# Mutating a nanobody against CEMIP, trial by trial

The target is a segment of CEMIP (UniProt Q8WUJ3): NDFAYIEVDGKKYPSSEDGIQVVVIDGNQGRVVSHTSFRNSILQGIPWQLFNYVATIPDNSIVLMASKGRYVSRGPWTRVLEKLGADRGLKLKEQMAFVGFKGSFRPIWVTLDTEDHKAKIFQVVPIPVVKKKKL

The starting nanobody is: QVQLVESGGGLVQPGGSLRLSCAASGFTFSSYDMTWVRQAPGKGPEWIAYIYSGGDTMEDDSTKGRFTISRDNAKNTLYLQMTSLKPEDTALYYCARGFSEWSPFDYRGPGTQVTVSS

Modelled complex:
């Protein structure tokens, strides 16, 4: 039922609350530097906690996001996906998985999968000086 | 100093219309996304509509077709046109600044009361 996690190079980052979980990876070294969750009460309305968190992510970071349970699939928080490289205007379904990037360009590996039953991404991300990374 | 000041609320009969305004100062208005949110007593905040700096919009389905967000960058003003108002639209309506760049701070106004009663 709550089969939702993010996996990076074999290590799993599970989520305990319905909402959106976020894992941040340093794009220079490929190392996970942060794992954070945002519950639905934060995602409703204007989600300043999420906005502020993403604002502090360093440039050249790989940002992984995944839904857990019944999450808030609409509203201003989805602008974060666009700022991290998702296409504007995409409609999120009951589940989502996302591999994004914070930086001045949009890598070709930026990917959003959204489905009513299960959303899953498997991605190898090239890191020039560090190992590959996957969702 | 960033300021957002809402106006245009008031008492209106069901089926009526109101146009809310949000006067912005203290920042480059045209560079920021903007949004309207409402909150009724005893309820959590409810997002209504979001407008990108470039003018594209994102609206909630529950008010779709009745409420229209717009902006006038020359006047530094955000608008919400409300029509076919219902008693359940009674709430405090406030505007807020959204993303423009990766700013760590956001701002909202004090709000304007809309009361719809029969």

Residues are numbered sequentially along each chain, not by an antibody scheme. All structures and outcomes here come from computation rather than laboratory measurement.

The target site is largely helical, with a hydrophobic patch (I46, W48, F51, V54, A55, V80) beside basic residues (R74, R79, K83, R88). The nanobody meets the patch with T35, V37 and CDR3, while its D33, D56 and D61 form salt bridges with target R79, R88 and R74, respectively. Each trial mutates the template, meaning the best design so far, and is compared with it.

## Trial 1: E59R/G98D/S103G

E59R/G98D/S103G comes out behind in the prediction and is dropped. In the template, the backbone of CDR2 residue E59 hydrogen-bonds to target R74, while G98 and S103 in CDR3 make no lasting contact. The mutant cannot be placed reliably, so its contacts offer no explanation.

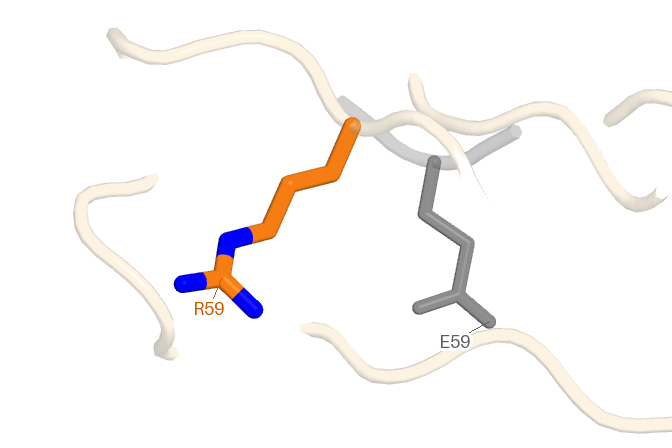
E59R, with the old side chain gray and the new one orange; target residues, blue in these close-ups, are too distant to appear here. Only one of the repeated predictions is pictured each time, with dashes for its possible hydrogen bonds; the text counts only contacts that most of the models share.

## Trial 2: W102K/F105H

W102K/F105H, in CDR3, is predicted to bind better and becomes the template. W102 lies against target V54, A55 and K83, whereas K102 has no stable partner. Nanobody F99 now reaches V54 and K83, and H105 grazes target W48, where F105 had no regular contact. Removing the bulky tryptophan may let F99 settle into the patch, although neither mutation is tested alone.

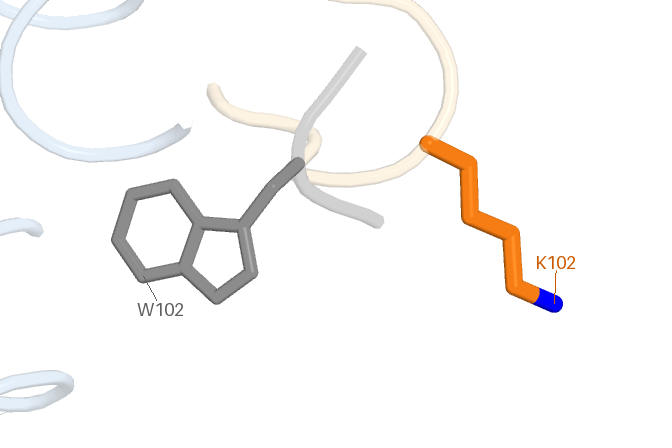
W102K, with the old binder laid onto the new pose and no target residue near enough to draw.

## Trial 3: S31E/S53D/E59R

With S31E/S53D/E59R, predicted affinity is about the same, and the template stays. In CDR2, D53 gains a salt bridge to target R79 that serine lacked, while R59 loses the glutamate's faint contact with target R74. Position 31 in CDR1 engages nothing either way. A well-matched charge pair does not guarantee a net gain, perhaps because pairing costs both groups some of their water.

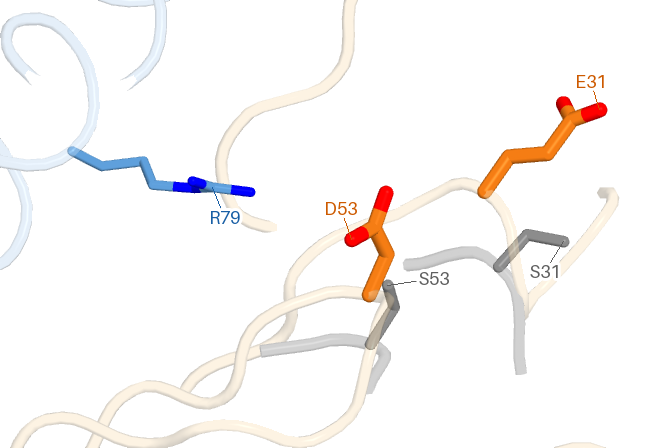
S53D and S31E, shown with target R79.

## Trial 4: D33Y/S100F/D106I

Predicted binding is far weaker for D33Y/S100F/D106I, which is discarded. In the template, D33 in CDR1 pairs with target R79, and in CDR3, S100 brushes target A55 and D106 rests on target W48. Tyrosine cannot keep that salt bridge, a plausible cost, but the mutant has no dependable modelled position and any of the three changes could be responsible.

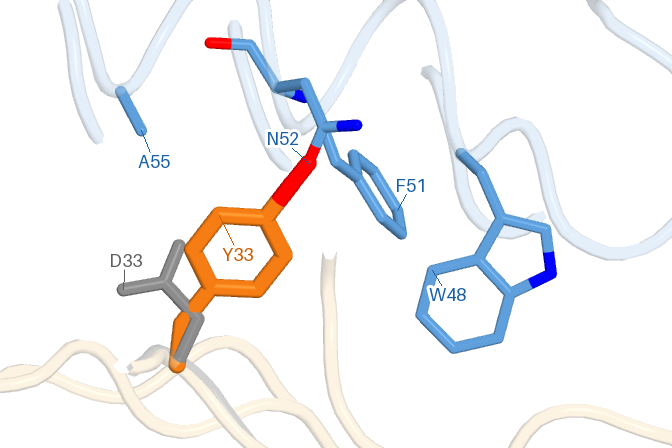
D33Y, with the old binder laid onto the new pose and target W48, F51, N52 and A55 drawn.

## Trial 5: F99W/Y107V

F99W/Y107V finishes roughly level in the prediction and is not kept. Nanobody F99 sits among target F51, V54, R79, V80 and K83. The larger tryptophan reaches A55 but gives up V80, and V107 skims target W48 just as tyrosine does. New backbone hydrogen bonds from nanobody R97 and H105 to W48 bring no evident advantage.

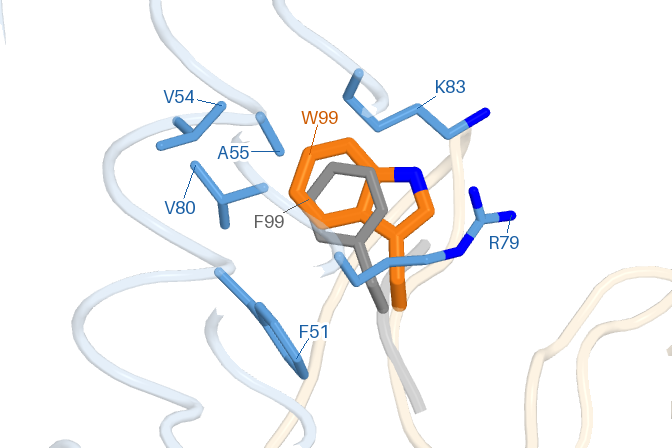
F99W among target F51, V54, A55, R79, V80 and K83.

## Trial 6: Y32H/G54S/F99W

Y32H/G54S/F99W leaves predicted binding essentially unchanged, so the template stands. Here W99 adds target A55 while holding all of phenylalanine's partners. S54 in CDR2 hydrogen-bonds to target R88, which glycine does not engage, and position 32 in CDR1 stays out of contact. The added contacts do not explain the flat result.

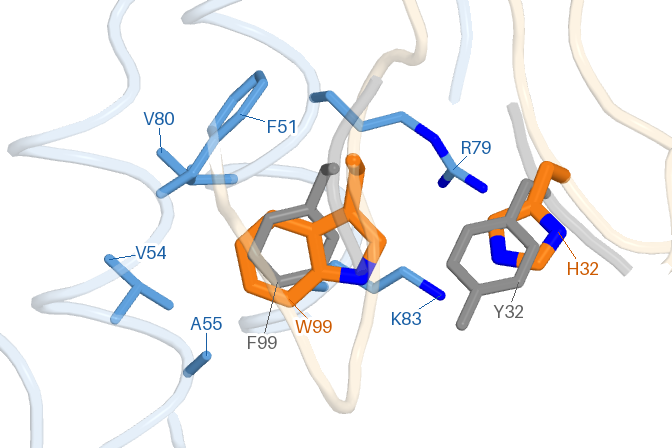
F99W and Y32H, with target F51, V54, A55, R79, V80 and K83.

## Trial 7: E59R

With E59R alone, predicted affinity rises slightly, and the mutation is carried forward. A marginal contact between E59 and target R74 becomes a backbone hydrogen bond. Arginine is an unexpected fit near another arginine, but a backbone bond needs no complementary charge, so the effect may be a small local shift. That bond is absent with R59 in trial 3, suggesting it depends on context.

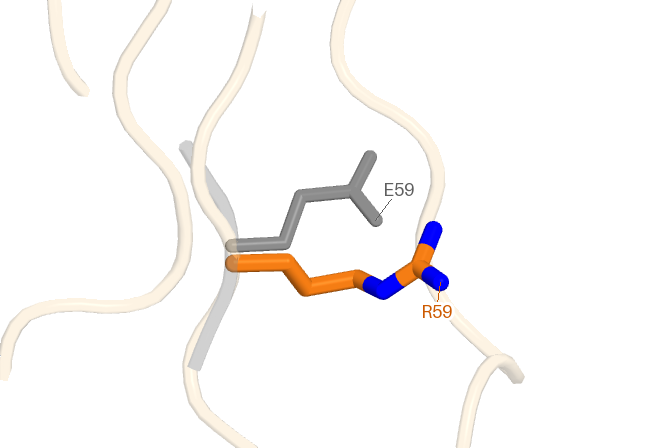
E59R, with no target residue close enough to be shown.

## Trial 8: G98V/P104L

G98V/P104L is predicted to destabilize the complex and is set aside. V98 presses on target F51, which glycine only grazes, and L104 swaps proline's packing on target N52 for a backbone hydrogen bond. Meanwhile, nanobody F99 loses target V54, and R59 loses its bond to target R74. Glycine and proline both strongly influence backbone shape, so replacing them together may seat CDR3 less well.

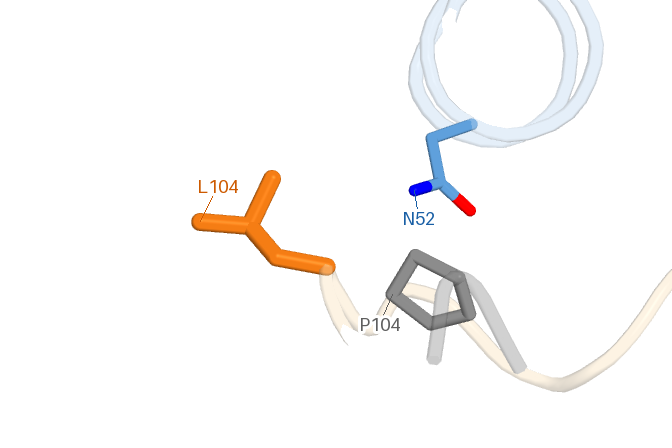
P104L beside target N52, with the old binder laid onto the new pose.

## Trial 9: S53D/P104Y

S53D/P104Y is predicted to bind about as well as the template, which is retained. Where proline lies against target N52, Y104 makes a backbone hydrogen bond to it and also leans on target F51. D53 comes just within reach of target R79. The nanobody loses its Y50 contact with R79 and its R59 bond to R74, so gains and losses may cancel.

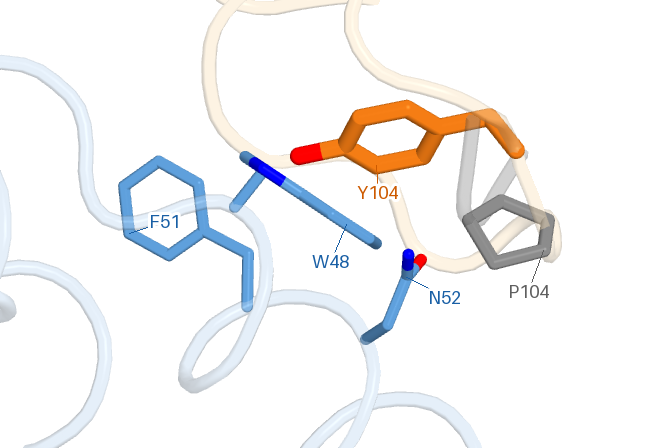
P104Y with target W48, F51 and N52.

## Trial 10: F99W

F99W by itself makes no appreciable difference to predicted affinity and is not adopted. As in trial 5, the larger ring trades target V80 for A55, and here nanobody Y50 also slips off target R79. The patch seems to accept either aromatic side chain.

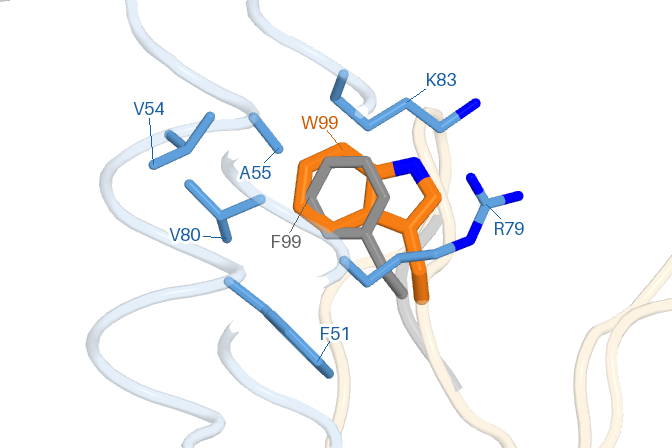
F99W against target F51, V54, A55, R79, V80 and K83.

## Trial 11: G54S/F99W

The prediction for G54S/F99W is close to a tie, leaving the template in place. W99 gains target A55 and keeps V80, while S54 only skims target R88. At target R74, a backbone hydrogen bond from nanobody D60 replaces the R59 bond and the D61 salt bridge. The interface appears to rearrange without net benefit.

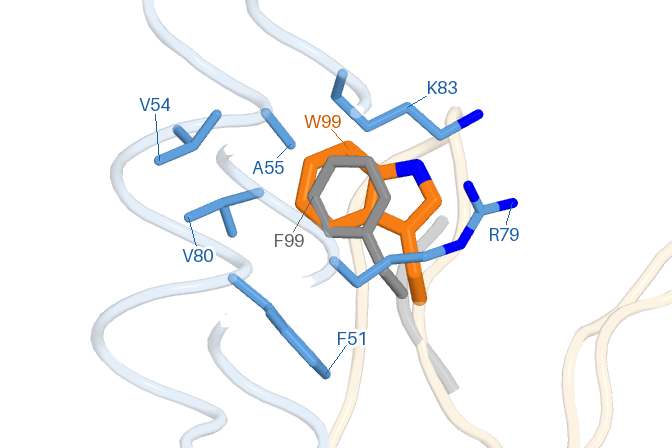
F99W surrounded by target F51, V54, A55, R79, V80 and K83.

## Trial 12: F99W/P104Y/Y107V

F99W/P104Y/Y107V comes out ahead in the prediction and becomes the template. W99 covers phenylalanine's partners plus target A55. Y104 replaces proline's packing on target N52 with a backbone hydrogen bond and lies against target W48, which position 107 no longer brushes. Nanobody M58 gains target P76, although R59 and D61 lose their bonds to target R74.

Broader aromatic coverage of the hydrophobic patch may explain the gain. Each mutation has already appeared in a neutral trial, so the credit goes to the combination.

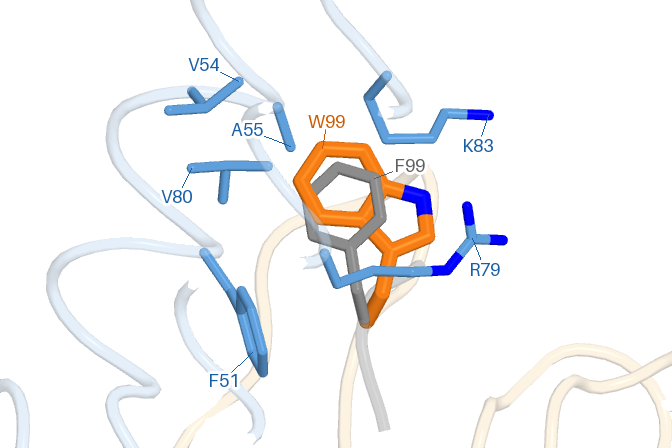
F99W with neighboring target residues F51, V54, A55, R79, V80 and K83.

## Trial 13: M58D/G98W

Predicted affinity falls sharply with M58D/G98W, and the pair is rejected. In the template, M58 in CDR2 rests on target P76 and G98 lightly touches target F51. No trustworthy pose emerges for the mutant. Aspartate is a poor substitute in a nonpolar contact, and tryptophan may crowd CDR3. Every variant replacing G98 has fared worse, though always with other mutations present.

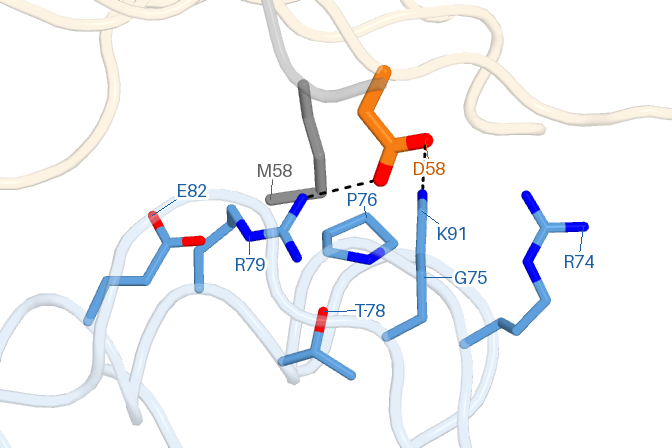
M58D with target R74, G75, P76, T78, R79, E82 and K91.

## Trial 14: Y52W

Y52W, in CDR2, is predicted to bind worse, so tyrosine stays. Y52 fits against target R79, E82 and R88 and hydrogen-bonds to E82. Tryptophan keeps a hydrogen bond but no longer packs against E82. Nanobody Y50, M58 and W99 also lose target R79, P76 and V80, respectively. Although other contacts form, the larger ring probably disturbs the fit of its neighbors.

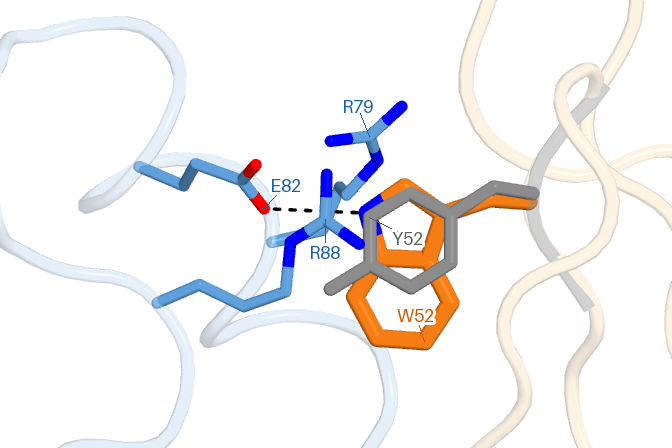
Y52W with target R79, E82 and R88.

## The resulting design

The best design is the template from trial 12, carrying E59R/F99W/W102K/P104Y/F105H/Y107V. It is predicted to bind far better than the starting nanobody, with moderate confidence in the modelled interface.

Its sequence is: QVQLVESGGGLVQPGGSLRLSCAASGFTFSSYDMTWVRQAPGKGPEWIAYIYSGGDTMRDDSTKGRFTISRDNAKNTLYLQMTSLKPEDTALYYCARGWSEKSYHDVRGPGTQVTVSS

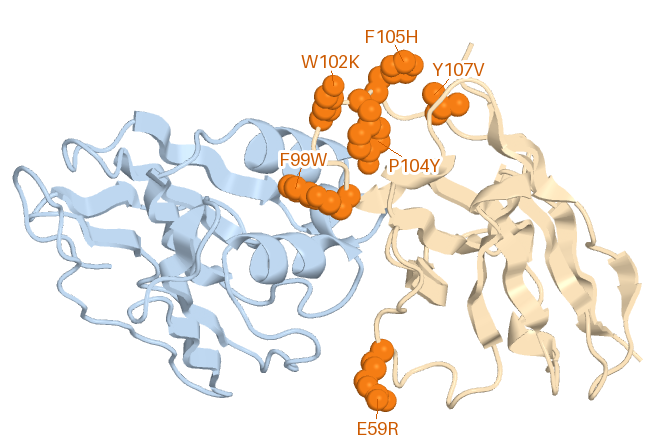
The whole final complex, with the target pale blue, the binder pale orange and the side chains that differ from the start as orange spheres.

## What this target wants from a binder

The predictions favor aromatic CDR3 residues on the hydrophobic patch. Nanobody position 99 takes phenylalanine or tryptophan against target F51, V54 and V80, with tryptophan ahead only alongside Y104 and V107. Y104 covers target W48, and K102 with H105 is preferred to the original aromatic pair. Nanobody T35 and V37 against target I46, and W47, Y50 and M58 around target P76, supply further packing.

Along the basic side, the favored design keeps acidic partners: nanobody D33 for target R79, D56 for R88, D60 for R74 and E101 for K83, though none is tested in isolation. Tyrosine suits position 52, and arginine at 59 gives a slight predicted gain. Variants adding polar contacts at 53 or 54 show no advantage.

The predictions argue against tryptophan at 52. Less certainly, since these changes come in groups, they also disfavor replacing G98, putting aspartate at 58, and exchanging D33, S100 and D106 together for bulky hydrophobic residues.